Tuning an antibody against a helix-turn-helix regulator

A phenylalanine sits in a loop near the C-terminus of the target, a helix-turn-helix transcriptional regulator from Bifidobacteriaceae. That loop and one face of a helix make up most of the site for the antibody Fv studied here. Every structure, and every verdict on binding, is computed rather than measured.

Target sequence: MTTATISPKVAAQAESVSLQDIVTRNMKVAMTLRNVKQKDLANALGVDRSSISQKMTRRVAWSLEDIEKASDFFHVKPEALVAGHGFEPWTSGL

Starting Fv: VH: EVQLVQSGAEVKKPGSSVKVSCKASGGSFRTSVFSWVRQAPGQGLEWMGGILPGADLENYAQKFQGRVTITADESTSTAYMELSSLRSEDTAVYYCARALLERGSYFDSWGQGTLVTVSS VL: NFMLTQPHSVSESPGKTVTISCTRSSGSIGRYPVYWYQQRPGSAPTTVIYRNDERPSGVPDRFSGSIDSSSNSASLTISGLKTEDEADYYCQSGGSDIFNVVFGGGTKLTVL

Folding the sequences together gives this model.
Amino acid sequence: MTTATISPKVAAQAESVSLQDIVTRNMKVAMTLRNVKQKDLANALGVDRSSISQKMTRRVAWSLEDIEKASDFFHVKPEALVAGHGFEPWTSGL
Amino acid sequence: EVQLVQSGAEVKKPGSSVKVSCKASGGSFRTSVFSWVRQAPGQGLEWMGGILPGADLENYAQKFQGRVTITADESTSTAYMELSSLRSEDTAVYYCARALLERGSYFDSWGQGTLVTVSS
Amino acid sequence: NFMLTQPHSVSESPGKTVTISCTRSSGSIGRYPVYWYQQRPGSAPTTVIYRNDERPSGVPDRFSGSIDSSSNSASLTISGLKTEDEADYYCQSGGSDIFNVVFGGGTKLTVL
Repeated sequence: MTTATISPKVAAQAESVSLQDIVTRNMKVAMTLRNVKQKDLANALGVDRSSISQKMTRRVAWSLEDIEKASDFFHVKPEALVAGHGFEPWTSGL
Repeated sequence: EVQLVQSGAEVKKPGSSVKVSCKASGGSFRTSVFSWVRQAPGQGLEWMGGILPGADLENYAQKFQGRVTITADESTSTAYMELSSLRSEDTAVYYCARALLERGSYFDSWGQGTLVTVSS
Repeated sequence: NFMLTQPHSVSESPGKTVTISCTRSSGSIGRYPVYWYQQRPGSAPTTVIYRNDERPSGVPDRFSGSIDSSSNSASLTISGLKTEDEADYYCQSGGSDIFNVVFGGGTKLTVL
């Protein structure tokens, strides 16, 4: 006796988020909330504007030093930049 | 005092797509989260997805993942929602709603709604 | 994910008080703000309560909101009920993500 099996449809791609993707998203949200441009973040991190652009496009990874300096610049704890849940307006200090 | 003005009602056939616009006035476009919320006749509010234009970040409810695309055009302060592979159960009023990023998920402004009717 | 459960309908006489509940299925109701929206037939929703218990400008003080951690629920209370309060009411809450938005099923309020 053969049981008909319906193969699962190709599901919408499950969301896969790396730690680098989380940091990039949190940097973008922080910059948007504080109206900070890439040039201002570059100055705060002590790097070229092109380096920030490369980090934003995943060509270059964010370093721990970048996260430390950015957290100081945004006046948040480093955990706010690496957390998977993003920013909460009433708990982030932003 | 942000005003959200949506495009007009549409009648669509099953299998087609619809793209609804939401023009915002009153500032803060880049720092606002624009969400799309639909309401089928006699039914409740259903969140479909949203976009933060200033960061070019978007996310979708799992139910609509793969069928909905939300975009924004900063130069015209307009958000868009496109829903593909339309079915009769997609007949609904589609609202855009705005939340200021700093105030969380609170929708302080709603568009007037766009009726999309899907029928043969 | 979580759900917000509201009664399907409530009714009460003019001048009386009505309370509409909004129960969260998982996670603490008190951890994330609750918002309340009023929707009259044919109209877009408008906000009547934000951040659990705050009223936007123009909303009468007879509208109030509260949180009850023991029942894991929020409530919208309307005192001095008027016929113009007849509408559908929705609660909304979320999580830590700026895109995490959940609506309750809605409650039809009838003013007899």

Antibody residues carry H: or L: for the heavy or light chain and are numbered sequentially along each. Target residues have no prefix. At the start, H:L57, H:A55 and H:L52 rest against R25, K28 and T32 of the helix, respectively, while H:L101 covers V29, T32 and L33. L:S96 hydrogen-bonds to the loop backbone at H85, and H:R30 lies near the similarly charged K37. Each candidate is built from and compared with the best design so far, called the reference.

The first candidate carries H:L57→N in CDR-H2, and predicted affinity falls. Leucine lies against R25, whereas the asparagine variant cannot be placed reliably. A short polar amide probably makes a poorer partner for the hydrocarbon stem of the arginine.

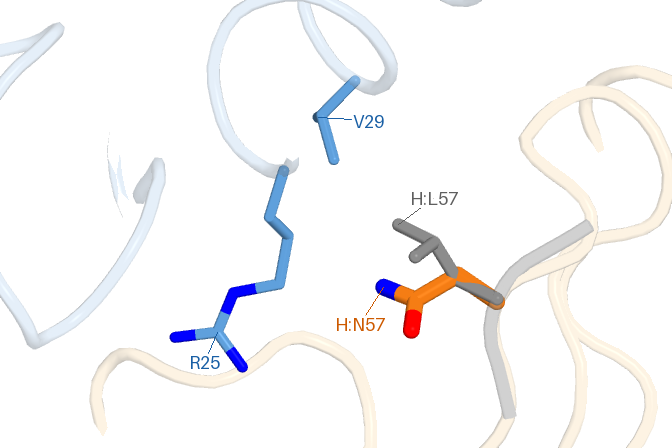
H:L57→N overlaid on the reference pose near R25 and V29, with the old side chain gray, the new one orange and target residues blue. These views use one predicted model apiece and draw its polar contacts as dashes; the text goes by what most predictions agree on, which may be fewer bonds.

The pair H:A55→Y + L:S96→M is computed to be unfavorable. The original residues contact K28 and H85, respectively, and no dependable pose emerges for their replacements. Tyrosine may crowd the helix where alanine fits, but neither edit is tested alone.

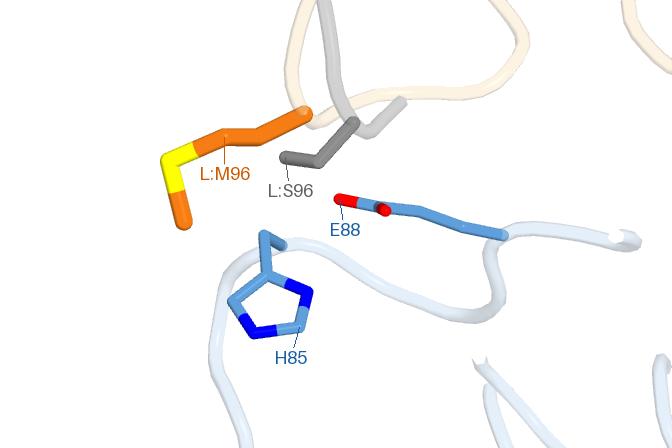
L:S96→M overlaid on the reference pose, with target H85 and E88.

With H:G104→T in CDR-H3, predicted affinity is essentially unchanged. Glycine has no lasting contact and threonine only grazes E88, while nearby H:E102 settles against L33. These additions seem too peripheral to matter, and the edit is not kept.

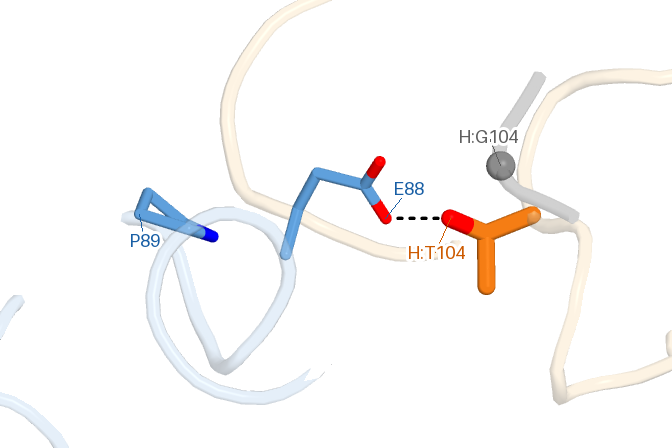
H:G104→T beside target E88 and P89.

Combining H:G104→S + L:R31→S leaves predicted binding about level. The heavy-chain serine brushes F87, and the CDR-L1 position has no steady partner before or after. The antibody shifts and H:L57 leaves R25, at no evident net cost.

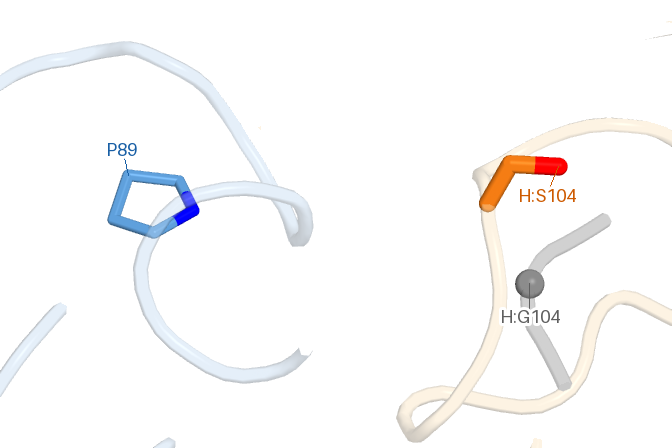
H:G104→S with target P89.

H:L101→I + L:P33→N is computed to be neutral. Isoleucine in CDR-H3 retains L33 but trades V29 and T32 for F87, and asparagine in CDR-L1 just reaches E88, where proline has no stable contact. One hydrophobic contact may compensate for another.

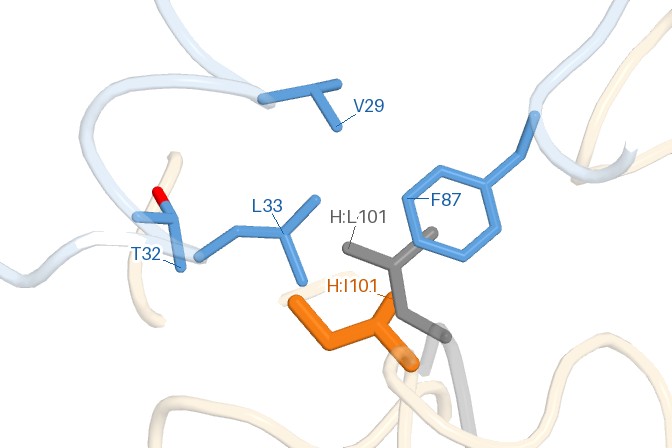
H:L101→I among target V29, T32, L33 and F87.

Taken alone, H:G104→S makes little difference to predicted affinity. The pose moves, but neither residue engages the target consistently. Together with the threonine result, this suggests a position that tolerates small side chains.

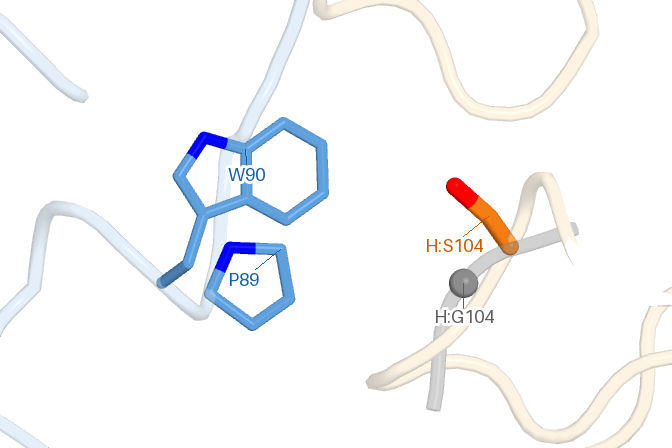
H:G104→S near target P89 and W90.

Predicted affinity after H:N59→Y in CDR-H2 holds steady. Neither asparagine nor tyrosine maintains a contact, so the larger ring presumably has no target surface to bury itself against.

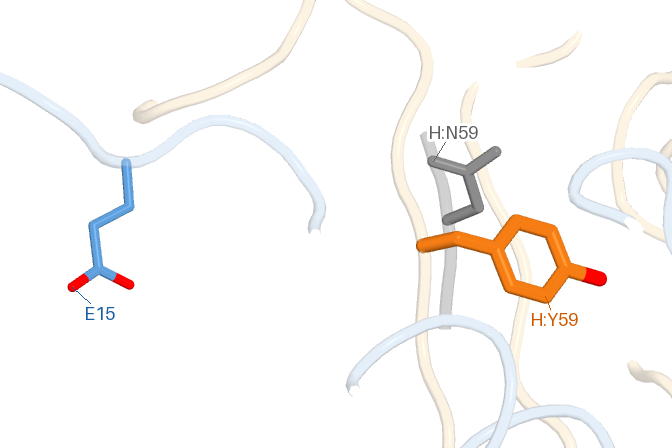
H:N59→Y with target E15.

The candidate with L:P33→W + L:S96→Y is expected to bind about as well as the reference, which is still the starting design. Tryptophan adds packing against E88. Tyrosine in CDR-L3 leans on G84 instead of H85 and bonds to H85 backbone to backbone, which requires no particular side chain. Elsewhere, H:R30 moves away from K37 and H:L101 loses T32, so gains and losses may cancel.

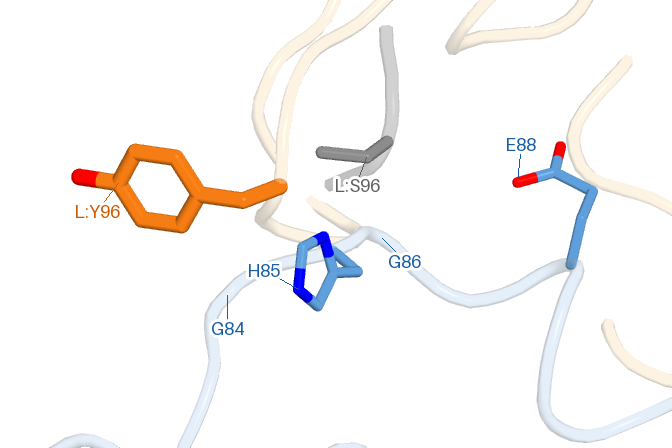
L:S96→Y alongside target G84, H85, G86 and E88.

With H:G54→Q + H:E58→D in CDR-H2, predicted affinity rises. Glycine scarcely reaches T32, whereas glutamine has the length to pack against it. Neither acid at H:58 holds a target contact. In CDR-H1, H:R30 leaves the repulsive neighborhood of K37, hydrogen-bonds to the T32 backbone and rests on N35. Glutamine is the likelier contributor, though an indirect effect of aspartate cannot be excluded. Both edits enter the reference.

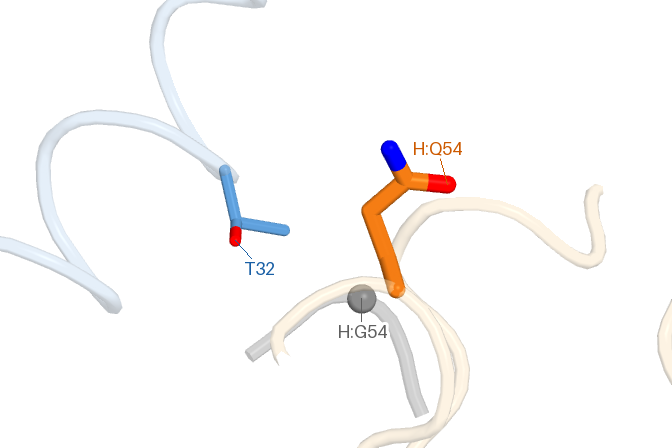
H:G54→Q beside target T32.

H:R30→G + L:R31→F is expected to give a much weaker binder. Glycine removes the side chain at the position that meets T32 and N35, and phenylalanine cannot reproduce the hydrogen bond that L:R31 now makes to H85. Either loss could matter, and the variant has no trustworthy pose to distinguish them.

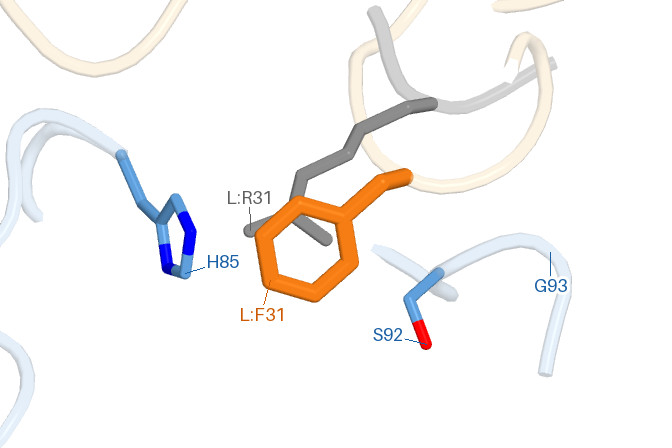
L:R31→F with target H85, S92 and G93.

For L:Y32→R in CDR-L1, predicted affinity stays about the same. Tyrosine packs against E88, while arginine forms a salt bridge with it, lies against H85 and bonds to the H85 backbone. However, the pose shifts and L:S96 stops packing on H85. That loss, or the cost of stripping water from charged groups, may offset the new bonds. The reference keeps tyrosine.

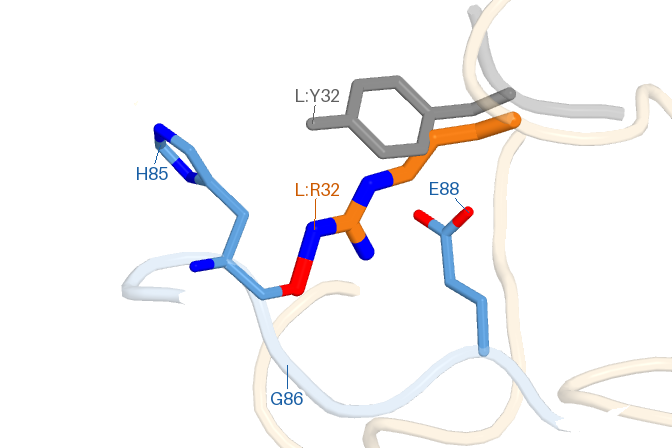
L:Y32→R near target H85, G86 and E88.

Predicted affinity for H:R30→S + H:L57→I is lower. Serine is probably too short to replace arginine at T32 and N35, and isoleucine, which branches closer to the backbone, may fit poorly where leucine now meets K28. Without a reliable pose, both explanations remain tentative.

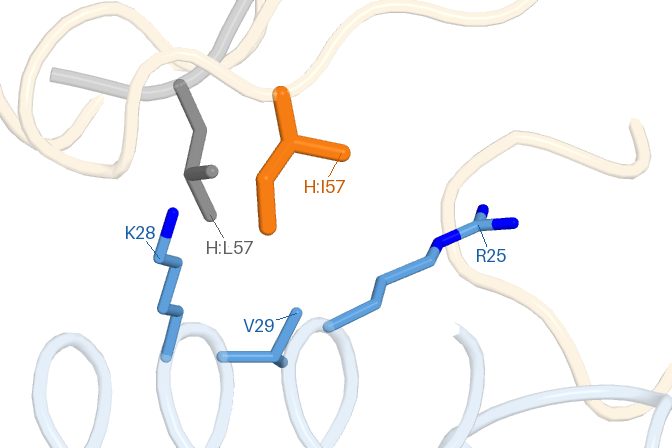
H:L57→I overlaid on the reference pose, with target R25, K28 and V29.

H:E102→A + L:I98→T is computed to be favorable and becomes the reference. In CDR-L3, isoleucine lies against V29, whereas threonine both packs against R25 and hydrogen-bonds to it, a dual role suited to its methyl and hydroxyl groups. H:102 stays marginal, skimming L33 and W90 instead of L33 and P89. The antibody repositions, bringing H:V33, H:A99 and H:S105 onto F87, while H:R30 releases T32 and N35 and L:S96 loses its packing on H85. Better burial of the phenyl ring plausibly outweighs those losses.

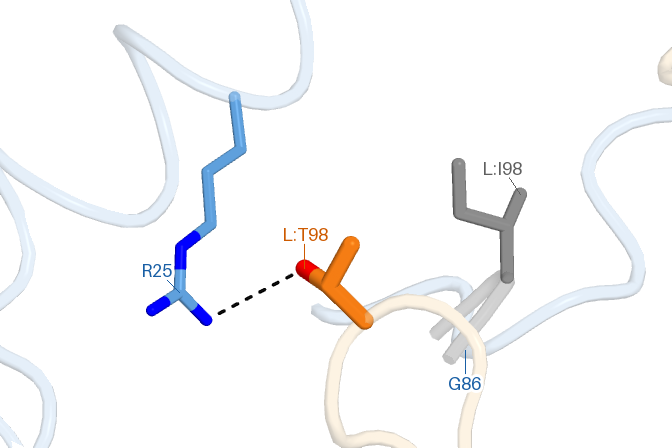
L:I98→T with target R25 and G86, the earlier binder overlaid on the new pose.

With H:N59→D + H:L101→I, predicted affinity falls sharply. Aspartate loses asparagine's faint contact with R25, while isoleucine keeps V29, T32 and L33 and adds F87. As the pose shifts, L:Y32 gains H85, but H:L57 leaves R25, and H:A99 and H:F107 leave F87. The surrounding fit may therefore suffer. Isoleucine is tolerated in an earlier pairing, so the cause could be the aspartate, the changed background or the combination.

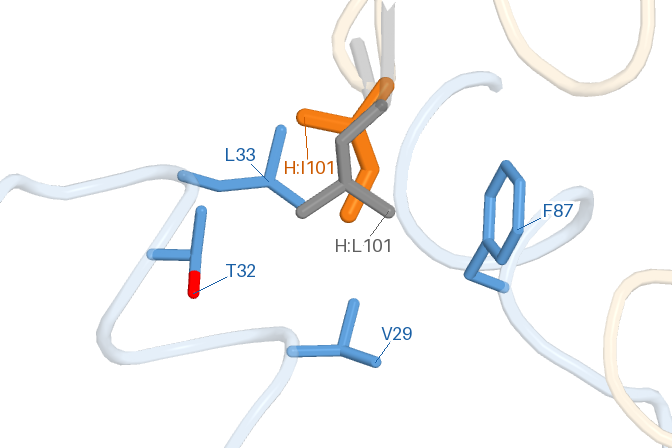
H:L101→I with target V29, T32, L33 and F87.

Restoring glutamate through H:A102→E is expected to give a stronger binder, which becomes the reference. Local contacts do not explain this, since alanine grazes L33 and W90 and glutamate grazes only L33. The benefit may be indirect: H:R30 regains the T32 backbone and N35, although H:F107 loses F87. The reversal also points to L:I98→T as the useful half of the earlier pair.

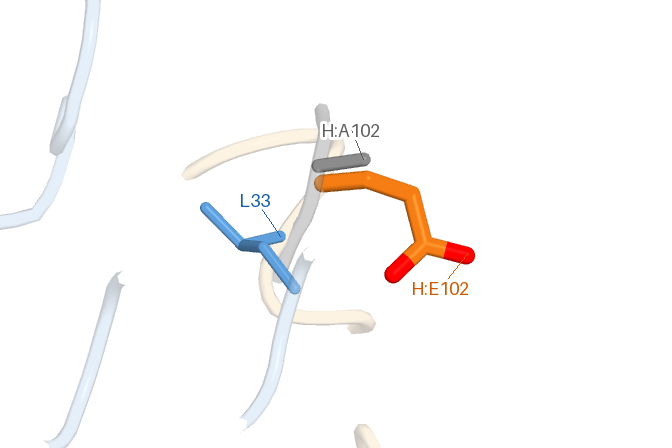
H:A102→E beside target L33.

L:D97→L + L:V101→S in CDR-L3 is computed to be strongly unfavorable, and the reference stands. Leucine cannot replace aspartate's salt bridge with R25, and serine offers F87 less hydrophobic surface than valine. No credible pose is found. The pair probably undermines the hold on both helix and loop, though the share of each edit is unknown.

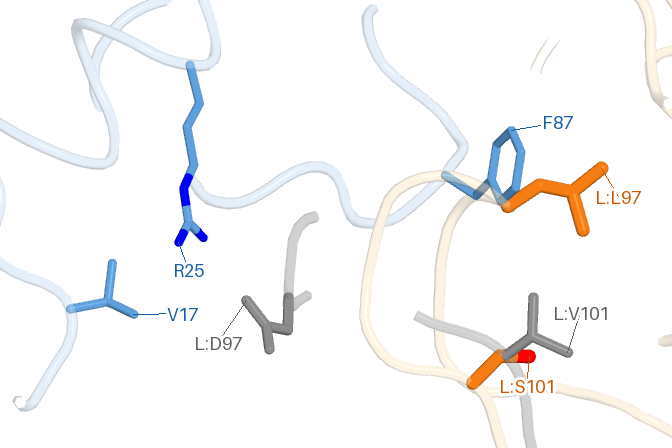
L:D97→L + L:V101→S overlaid on the reference pose, with target V17, R25 and F87.

The best design overall is the start plus H:G54→Q + H:E58→D + L:I98→T. Its predicted affinity is much higher than the start's, and its interface is modelled with moderate confidence.

Final Fv: VH: EVQLVQSGAEVKKPGSSVKVSCKASGGSFRTSVFSWVRQAPGQGLEWMGGILPQADLDNYAQKFQGRVTITADESTSTAYMELSSLRSEDTAVYYCARALLERGSYFDSWGQGTLVTVSS VL: NFMLTQPHSVSESPGKTVTISCTRSSGSIGRYPVYWYQQRPGSAPTTVIYRNDERPSGVPDRFSGSIDSSSNSASLTISGLKTEDEADYYCQSGGSDTFNVVFGGGTKLTVL

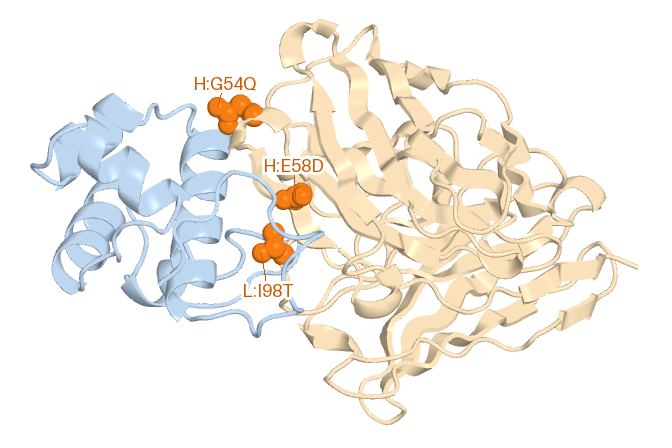
The final complex, with the target pale blue, the binder pale orange and side chains that differ from the start as orange spheres.

Along the target's helix, the predictions favor aliphatic packing from H:L52, H:L57, H:L101 and the small H:A55, supplemented by well-placed polar groups. R25 is served by an acid at L:D97 and a small hydroxyl-bearing residue at L:T98. T32 suits long hydrogen-bonding side chains, with H:Q54 packed against it and H:R30 reaching its backbone.

On the loop, they favor compact side chains around F87, from H:V33, H:A99, H:S105 and L:V101, together with the aromatic L:F99. The backbones of L:S96 and L:F99 bond to G86, and the positive L:R51 pairs with E88. Edits at H:G104 and extra contacts from CDR-L1 bring no clear predicted gain. The models argue against a short polar residue at H:57 and, on the evidence of paired edits, against bulk at H:55, shortening H:R30, or giving up the charge of L:D97 and the hydrophobic surface of L:V101.